# A nanobody against a Pseudonocardiaceae polyketide cyclase

The starting nanobody sat side-on against its target, a polyketide cyclase from Pseudonocardiaceae, with its framework along a strand and CDR3 beside a loop. All structures and changes in binding described here were computed, not measured.

Target: MTIHWPRGLSPEETSLHTRNELVVSTDAEVIWKMLVDARSWPDWYRNARGVELDDAVVLGPGTRFRWTTFNIRVDCIVTFFDPQRELGWTGTAFGTHGHHRWLLTPRSDGTTHVATEETQRGFLPAVAGAWLRPCLLHWHQRWLEGLDLSGSVHP

Starting nanobody: EVQLVESGGGVVQPGRSLRLSCAASGFSFSDNRMHWVRQAPGKGLEWIGNIDSKGKATYNPSLKSLVTISRDDSTNTLYLQMNSLRAEDTAIYYCAKATRYRGGYYNYGALDYWGKGTLVTVSS

Folding the sequences together gives this model.
């Protein structure tokens, strides 16, 4: 497993790092389609609202998109794109700057191990990181669970 | 026919600088946002940045201090200046553009016109 963190946004370089994982009951192609179809995230992930993409229908390399999570508007750019394996974006919001990565590992039984990680730096994680971390861990796990439930219905 | 041809790659020592070019033809270059993307051996695509039709560049934040994107609309040429190169900058470097929206999941908003790439090897 290769680490694809941008310089300055690795877990070692930041004050806030979360990692969640789940074995999702479908293949990587289905999960990938759900992840890159960011406009549909609010349909299955309650902590996503108002997803808007620049000049795109789905996420791809260099896609800029904005969305609301934790009631904070985030402006993102897709910085790493390895179809069905790894998706990464950097994001900026009030008081924070970070990187979010997804790693999909197909399993022989047709399921997929999905890991999602986030790092943050800046004023907000420096001041409120102890409160942010449990919230991020909780909701990112719900994000993964949403992939599992929705992926099983949408083959 | 849209064509994008990268050049300027080669072997360079760590710490050196290198300027890549992308010659564009077959479309209105001056009206199009242009992108640089790289792919290290055995890795996925890393977006470097883009430059819009007005000459405003946006960069991958991890590379912002190391790269500069520029364009020359009179020669239909896109440039990537890279400074302080390191071994981890070894990659095939591509210029790319998106089309307008098209049907089909795989073509929506993706970079769908790519050059063949130019290899940059940073080796001591």
């Amino acid at each position: 497993m290769t680490i694809h963190w941008p310089r300055g946004l690795s877990p070692e370089e930041t004050s806030l790092h979360t990692r969640n994982e789940l074995v999702v009951s479908t293949d990587a192609e289905v999960i990938w389609k759900m992840l890159v179809d960011a406009r549909s995230w609010p349909d299955w992930y309650r902590n996503a609202r108002g997803v808007e993409l620049d000049d795109a229908v789905v996420l791809g390399p260099g896609t800029r998109f904005r969305w609301t999570t934790f009631n904070i508007r985030v402006d993102c750019i897709v910085t790493f794109f390895d179809p069905q394996r790894e998706l990464g974006w950097t994001g900026t919001a009030f008081g924070t700057h970070g990187h979010h990565r997804w790693l999909l590992t197909p399993r022989s039984d047709g399921t997929t191990h999905v890991a999602t990680e986030e790092t943050q730096r800046g004023f907000l994680p420096a001041v409120a990181g102890a409160w942010l971390r449990p919230c991020l861990l909780h909701w990112h796990q719900r994000w993964l669970e949403g992939l599992d439930l929705s992926g099983s219905v949408h083959p | 026919e849209v064509q994008l041809v990268e050049s300027g790659g080669g072997v360079v020592q760590p710490g050196r600088s290198l300027r890549l070019s992308c010659a564009a033809s077959g479309f209105s270059f001056s009206d199009n946002r242009m992108h640089w993307v790289r792919q290290a051996p055995g890795k996925g695509l890393e977006w470097i940045g883009n430059i819009d039709s007005k000459g405003k560049a946006t960069y991958n934040p991890s590379l912002k201090s190391l790269v500069t994107i520029s364009r020359d609309d009179s020669t239909n040429t896109l440039y990537l200046q890279m400074n302080s190169l390191r071994a981890e900058d070894t990659a095939i470097y591509y210029c790319a553009k998106a089309t307008r929206y098209r049907g089909g999941y795989y073509n929506y908003g993706a970079l769908d016109y790519w050059g063949k790439g130019t290899l940059v090897t940073v080796s001591s």

Numbering is sequential along each chain, not an antibody scheme, and residues are the nanobody's unless marked as the target's. L45 and W47 made backbone hydrogen bonds with target F81 and T79, respectively, and W47 also lay against target P61, G62 and I77. E88 and D89 formed salt bridges with target R7, while Y108 rested on target V57.

## CDR3 and the target's 55–61 loop

Round 1 made G109L, at a glycine that grazed target D55 and A56. In the prediction, the variant looked like a better binder and became the working design. The leucine only brushed target A56 and V58, while L45 gained contact with target P61. A little more nonpolar burial may have helped.

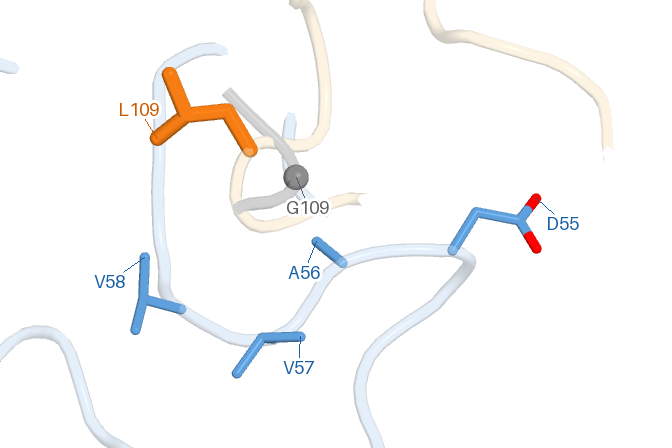
G109L near target D55, A56, V57 and V58, with the old residue gray, the new one orange and the target blue. Throughout, dashed lines are the polar contacts of just the one model drawn; the description keeps to bonds found in a majority of the models.

Round 2 combined Y105E, N107W, Y108L and L111V. N107 and Y108 had backbone bonds to target V57 and V58, while Y105 and L111 lightly touched target V57 and P61. This variant was predicted to bind far more loosely and was dropped. The pose shifted, and of the new residues only L108 kept even a glancing contact, with target V36. Losing the backbone pairing probably mattered.

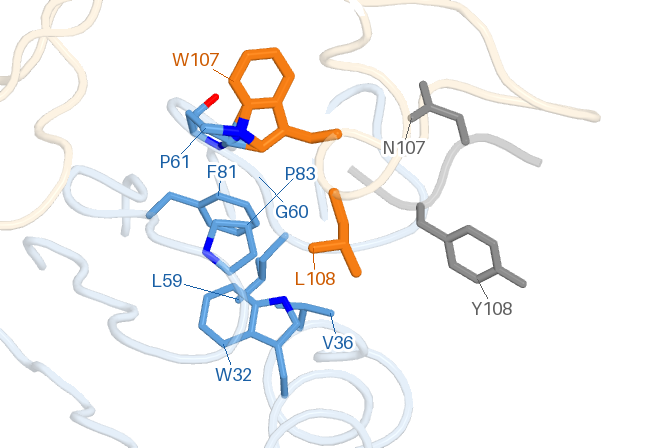
Y108L and N107W near target W32, V36, P61 and F81, with the old binder overlaid on the new pose.

Round 3 paired Y101R with Y105K. Y101 had no stable contact, and Y105 skimmed target V57. The model said the pair strengthened the interface, and both were kept. Neither new residue held a target contact, so the contacts did not explain the gain, though positive charge might suit a loop carrying target D55.

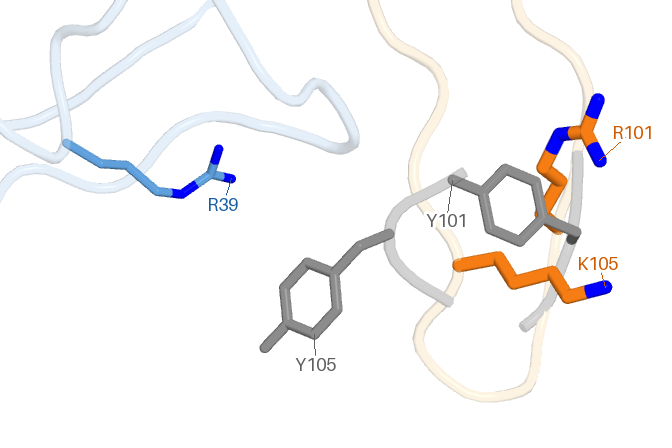
Y105K and Y101R, shown with target R39.

Round 4 made H35G, L109I, A110S and L111F. A110 sat against target T63, while H35 brushed target G62 and the leucines skirted the target loop. Predicted engagement was greatly reduced, and the working design stood. In a shifted pose, F111 met target P61, but G35 and I109 touched nothing steadily and S110 left target T63. No single mutation could be blamed from this round.

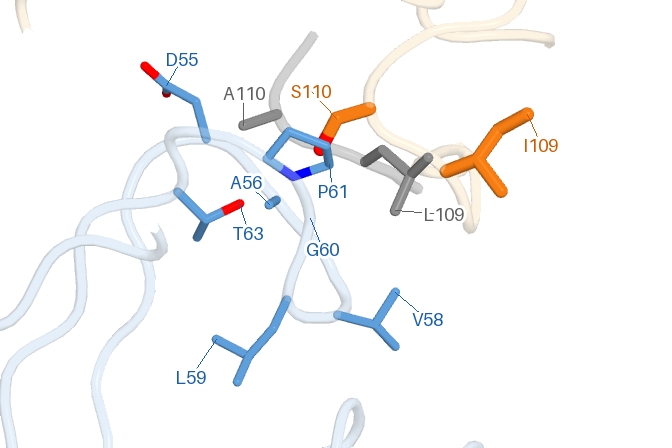
L109I and A110S beside target V58, P61 and T63.

Round 5 tried Y108I and A110G. Y108 lay on target V57 and V58 with backbone bonds to both, and A110 still met target T63. The variant looked like a worse binder in the model and was set aside. I108 kept only the bond to target V57, G110 grazed target A56 and V58, and Y106 came off target D55 and A56, suggesting a looser hold on the loop.

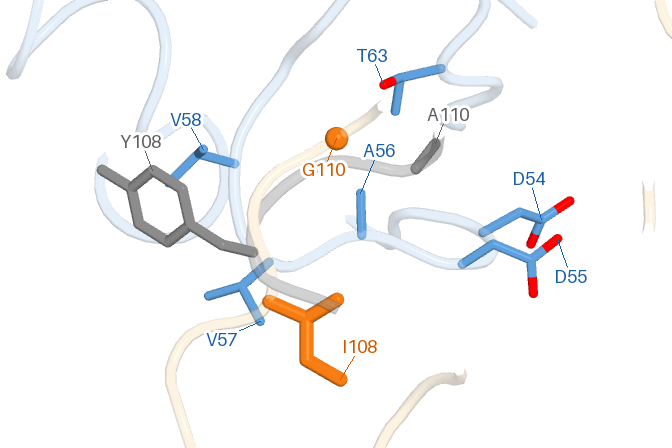
Y108I and A110G with target A56, V57, V58 and T63.

Round 6 combined G104Y, L109G, A110G and L111I. G104 had no steady partner, the leucines made marginal loop contacts, and A110 rested on target T63. This variant was predicted to bind more tightly and became the working design.

The restored G109 made a backbone bond with target V58, while Y104, G110 and I111 touched the loop only lightly. R33 gained a salt bridge with target D55, and Y108 now hydrogen-bonded to target W32, lying among target W32, F81 and P83. Adjacent glycines may have let CDR3 rearrange, which could explain why leucine had been favored at 109 in the earlier setting, but no mutation was isolated.

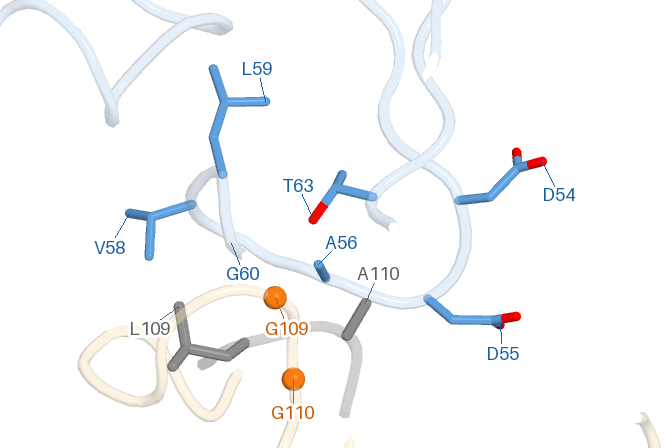
L109G and A110G beside target D55, A56, V58 and T63.

## CDR1, CDR2 and the patch around target W32

Round 7 made R33H, H35A, T58Y and Y108D. R33 paired with target D55, Y108 occupied the target W32 patch, and H35 and T58 brushed target P61 and I77. The model said the set greatly weakened the interface, and it was discarded. The pose moved and all four positions lost contact. A broken salt bridge and a carboxylate facing a nonpolar patch were both plausible costs.

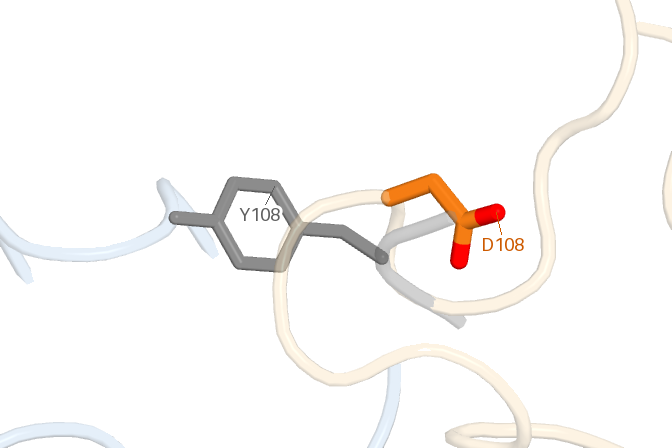
Y108D, with the old binder overlaid on the new pose and no target residue near enough to draw.

Round 8 introduced Y108V and G109D, where the tyrosine met the target W32 patch and the glycine bonded to target V58. Computed engagement fell sharply, so neither was kept. V108 lost contact, D109 merely grazed target G60, and the R33 salt bridge disappeared. The loop arrangement probably could not accommodate the pair.

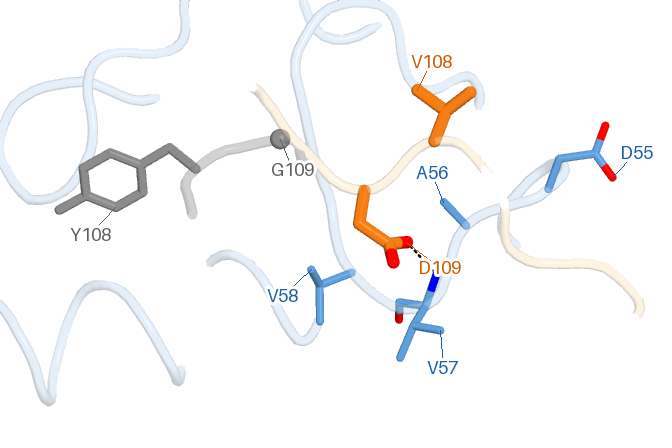
Y108V and G109D near target D55 through V58, with the old binder overlaid on the new pose.

Round 9 tested T58Y and G103T, at residues just touching target I77 and V57. The modelled variant looked like neither a better nor a worse binder, and the working design stayed. Y58 skimmed target R64 and T103 skimmed target V57, so both apparently remained peripheral.

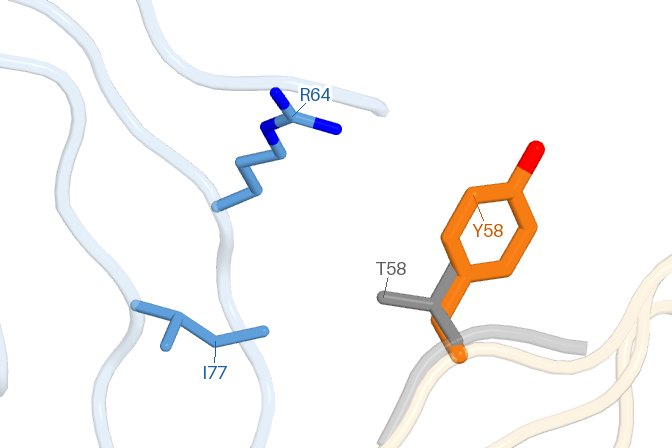
T58Y with target R64 and I77.

Round 10 made H35G alone, at a histidine in slight contact with target P61. It was predicted to bind far more loosely and was rejected. G35 had no steady contact, Y108 lost its bond to target W32 and its packing on target F81, and G109 lost its bond to target V58. The histidine probably supported CDR3 from beneath, and its removal may also have contributed in rounds 4 and 7.

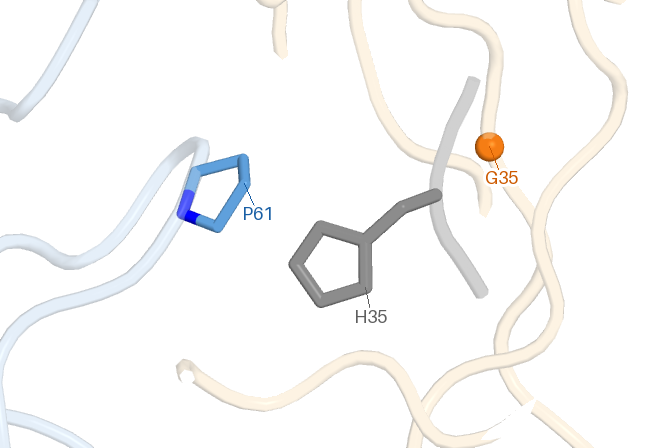
H35G beside target P61.

Round 11 isolated Y108V, replacing the ring that lay against target W32, F81 and P83. The model said this weakened the interface, so tyrosine stayed. Valine retained only target F81, presumably lacking the reach to span the patch. The loss was smaller than in round 8, suggesting that G109D had added its own penalty there.

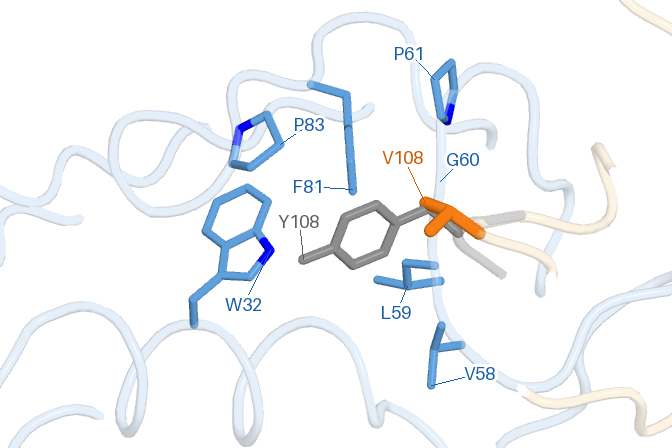
Y108V with target W32, F81 and P83.

Round 12 combined R33Y, G103A, Y108F and I111F. R33 and Y108 held their bonds to target D55 and W32, while G103 and I111 grazed target V57 and P61. Predicted engagement was much reduced, and the set was dropped. The pose shifted, with Y33 only brushing target D55 and G109 losing its backbone bond. F108 met target K33 and made a backbone-mediated bond to target W32, and F111 lay on target P61, but these contacts apparently did not compensate.

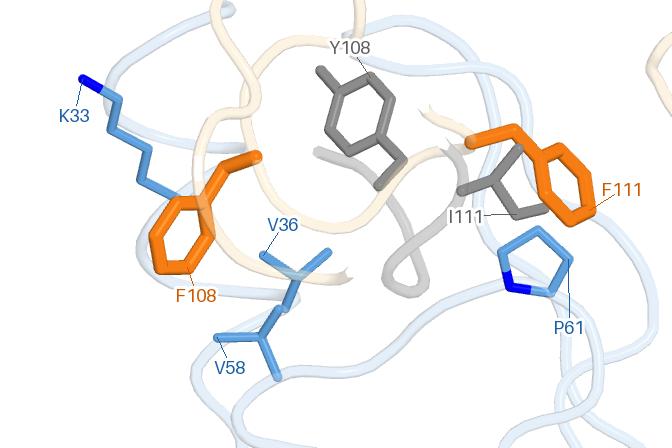
Y108F and I111F near target K33, V36, V58 and P61, with the old binder overlaid on the new pose.

## CDR3 along target V57 and V58

Round 13 made R33Y, Y104R, Y108F and G109L. Y104 skimmed target V57, and the other three bonded to target D55, W32 and V58. The variant looked like a far worse binder in the prediction and was not kept. All three bonds vanished, leaving L109 against target G60 and F108 scarcely touching it. Those lost polar contacts were a likely cause.

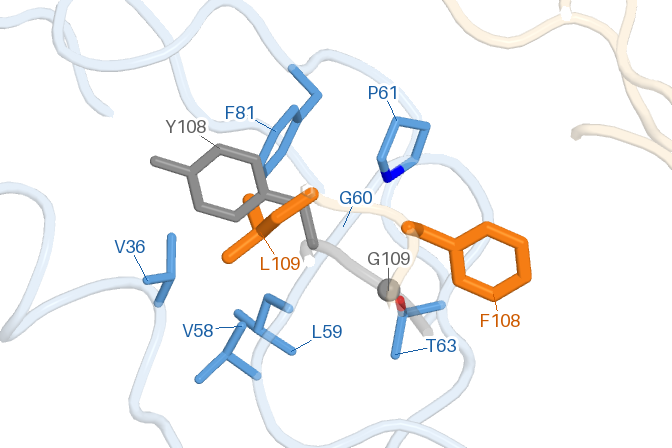
Y108F and G109L near target V58, G60, P61 and F81.

Round 14 tried G103E and G109E, at glycines that respectively brushed target V57 and bonded to target V58. Binding was predicted to be far looser, and both glycines stayed. In a shifted pose, E103 had no partner, E109 lay on target P83, and Y108 lost most of its patch contacts. Added bulk or repulsion from target D55 could have been responsible.

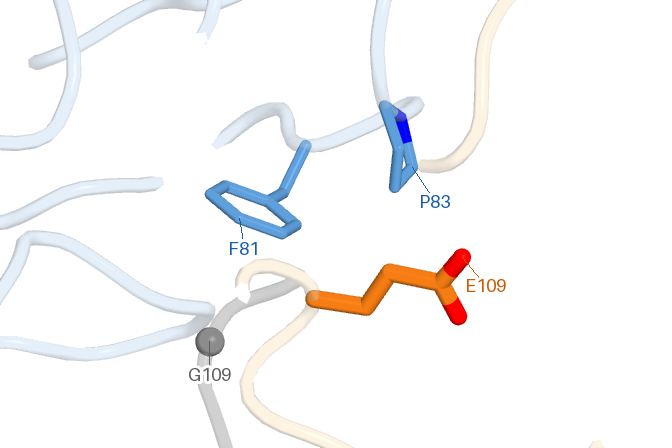
G109E near target F81 and P83, with the old binder overlaid on the new pose.

Round 15 paired K105Y with Y108I. K105 by now rested on target V57, and Y108 spanned the target W32 patch. The model said the pair weakened the interface, and it was set aside. Y105 only grazed target V57, and I108 kept just target F81, although R102 gained a salt bridge with target D55. As with valine, a short branched residue at 108 probably covered too little.

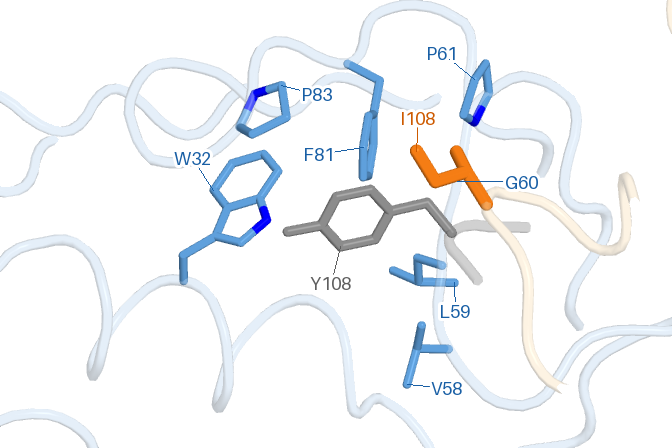
Y108I with target W32, F81 and P83.

Round 16 made K105R, at the lysine lying against target V57. Predicted engagement was comparable to that of the working design, which was retained. Arginine made no lasting contact, suggesting that the lysine's packing contributed little.

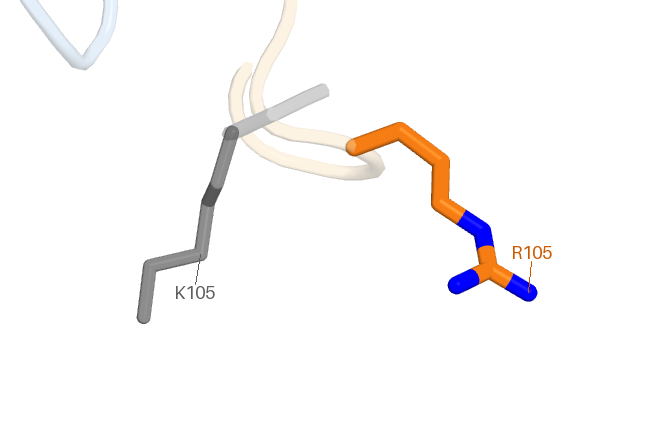
K105R, with the old binder overlaid on the new pose and no target residue near enough to draw.

## The whole interface

The best design came from round 6 and was predicted to bind far better than the start, with a confidently modelled interface. It carried Y101R, G104Y, Y105K, A110G and L111I, with position 109 back at glycine.

Final nanobody: EVQLVESGGGVVQPGRSLRLSCAASGFSFSDNRMHWVRQAPGKGLEWIGNIDSKGKATYNPSLKSLVTISRDDSTNTLYLQMNSLRAEDTAIYYCAKATRRRGYKYNYGGIDYWGKGTLVTVSS

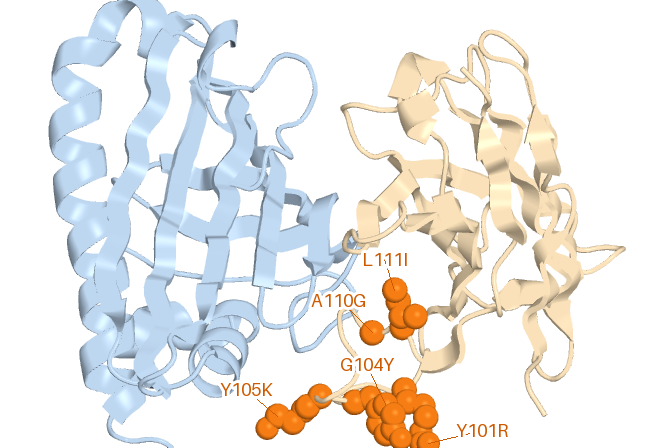
The final complex, with the target pale blue, the binder pale orange and side chains differing from the start as orange spheres.

The favored design held the target strand through L45, E46, W47 and N60, although these were never varied. Among the tested positions, the predictions favored tyrosine at 108 to span target W32, F81 and P83, and histidine at 35, probably as a support. They also favored glycines at 109 and 110 together, with the former bonding to target V58, and arginine at 33 opposite target D55, though that evidence came from combined mutations. Basic residues at 101 and 105 were favored as a pair, with lysine or arginine serving at 105. The predictions argued against stripping the side chain from 35, putting small aliphatic residues at 108, or placing acidic ones at 109.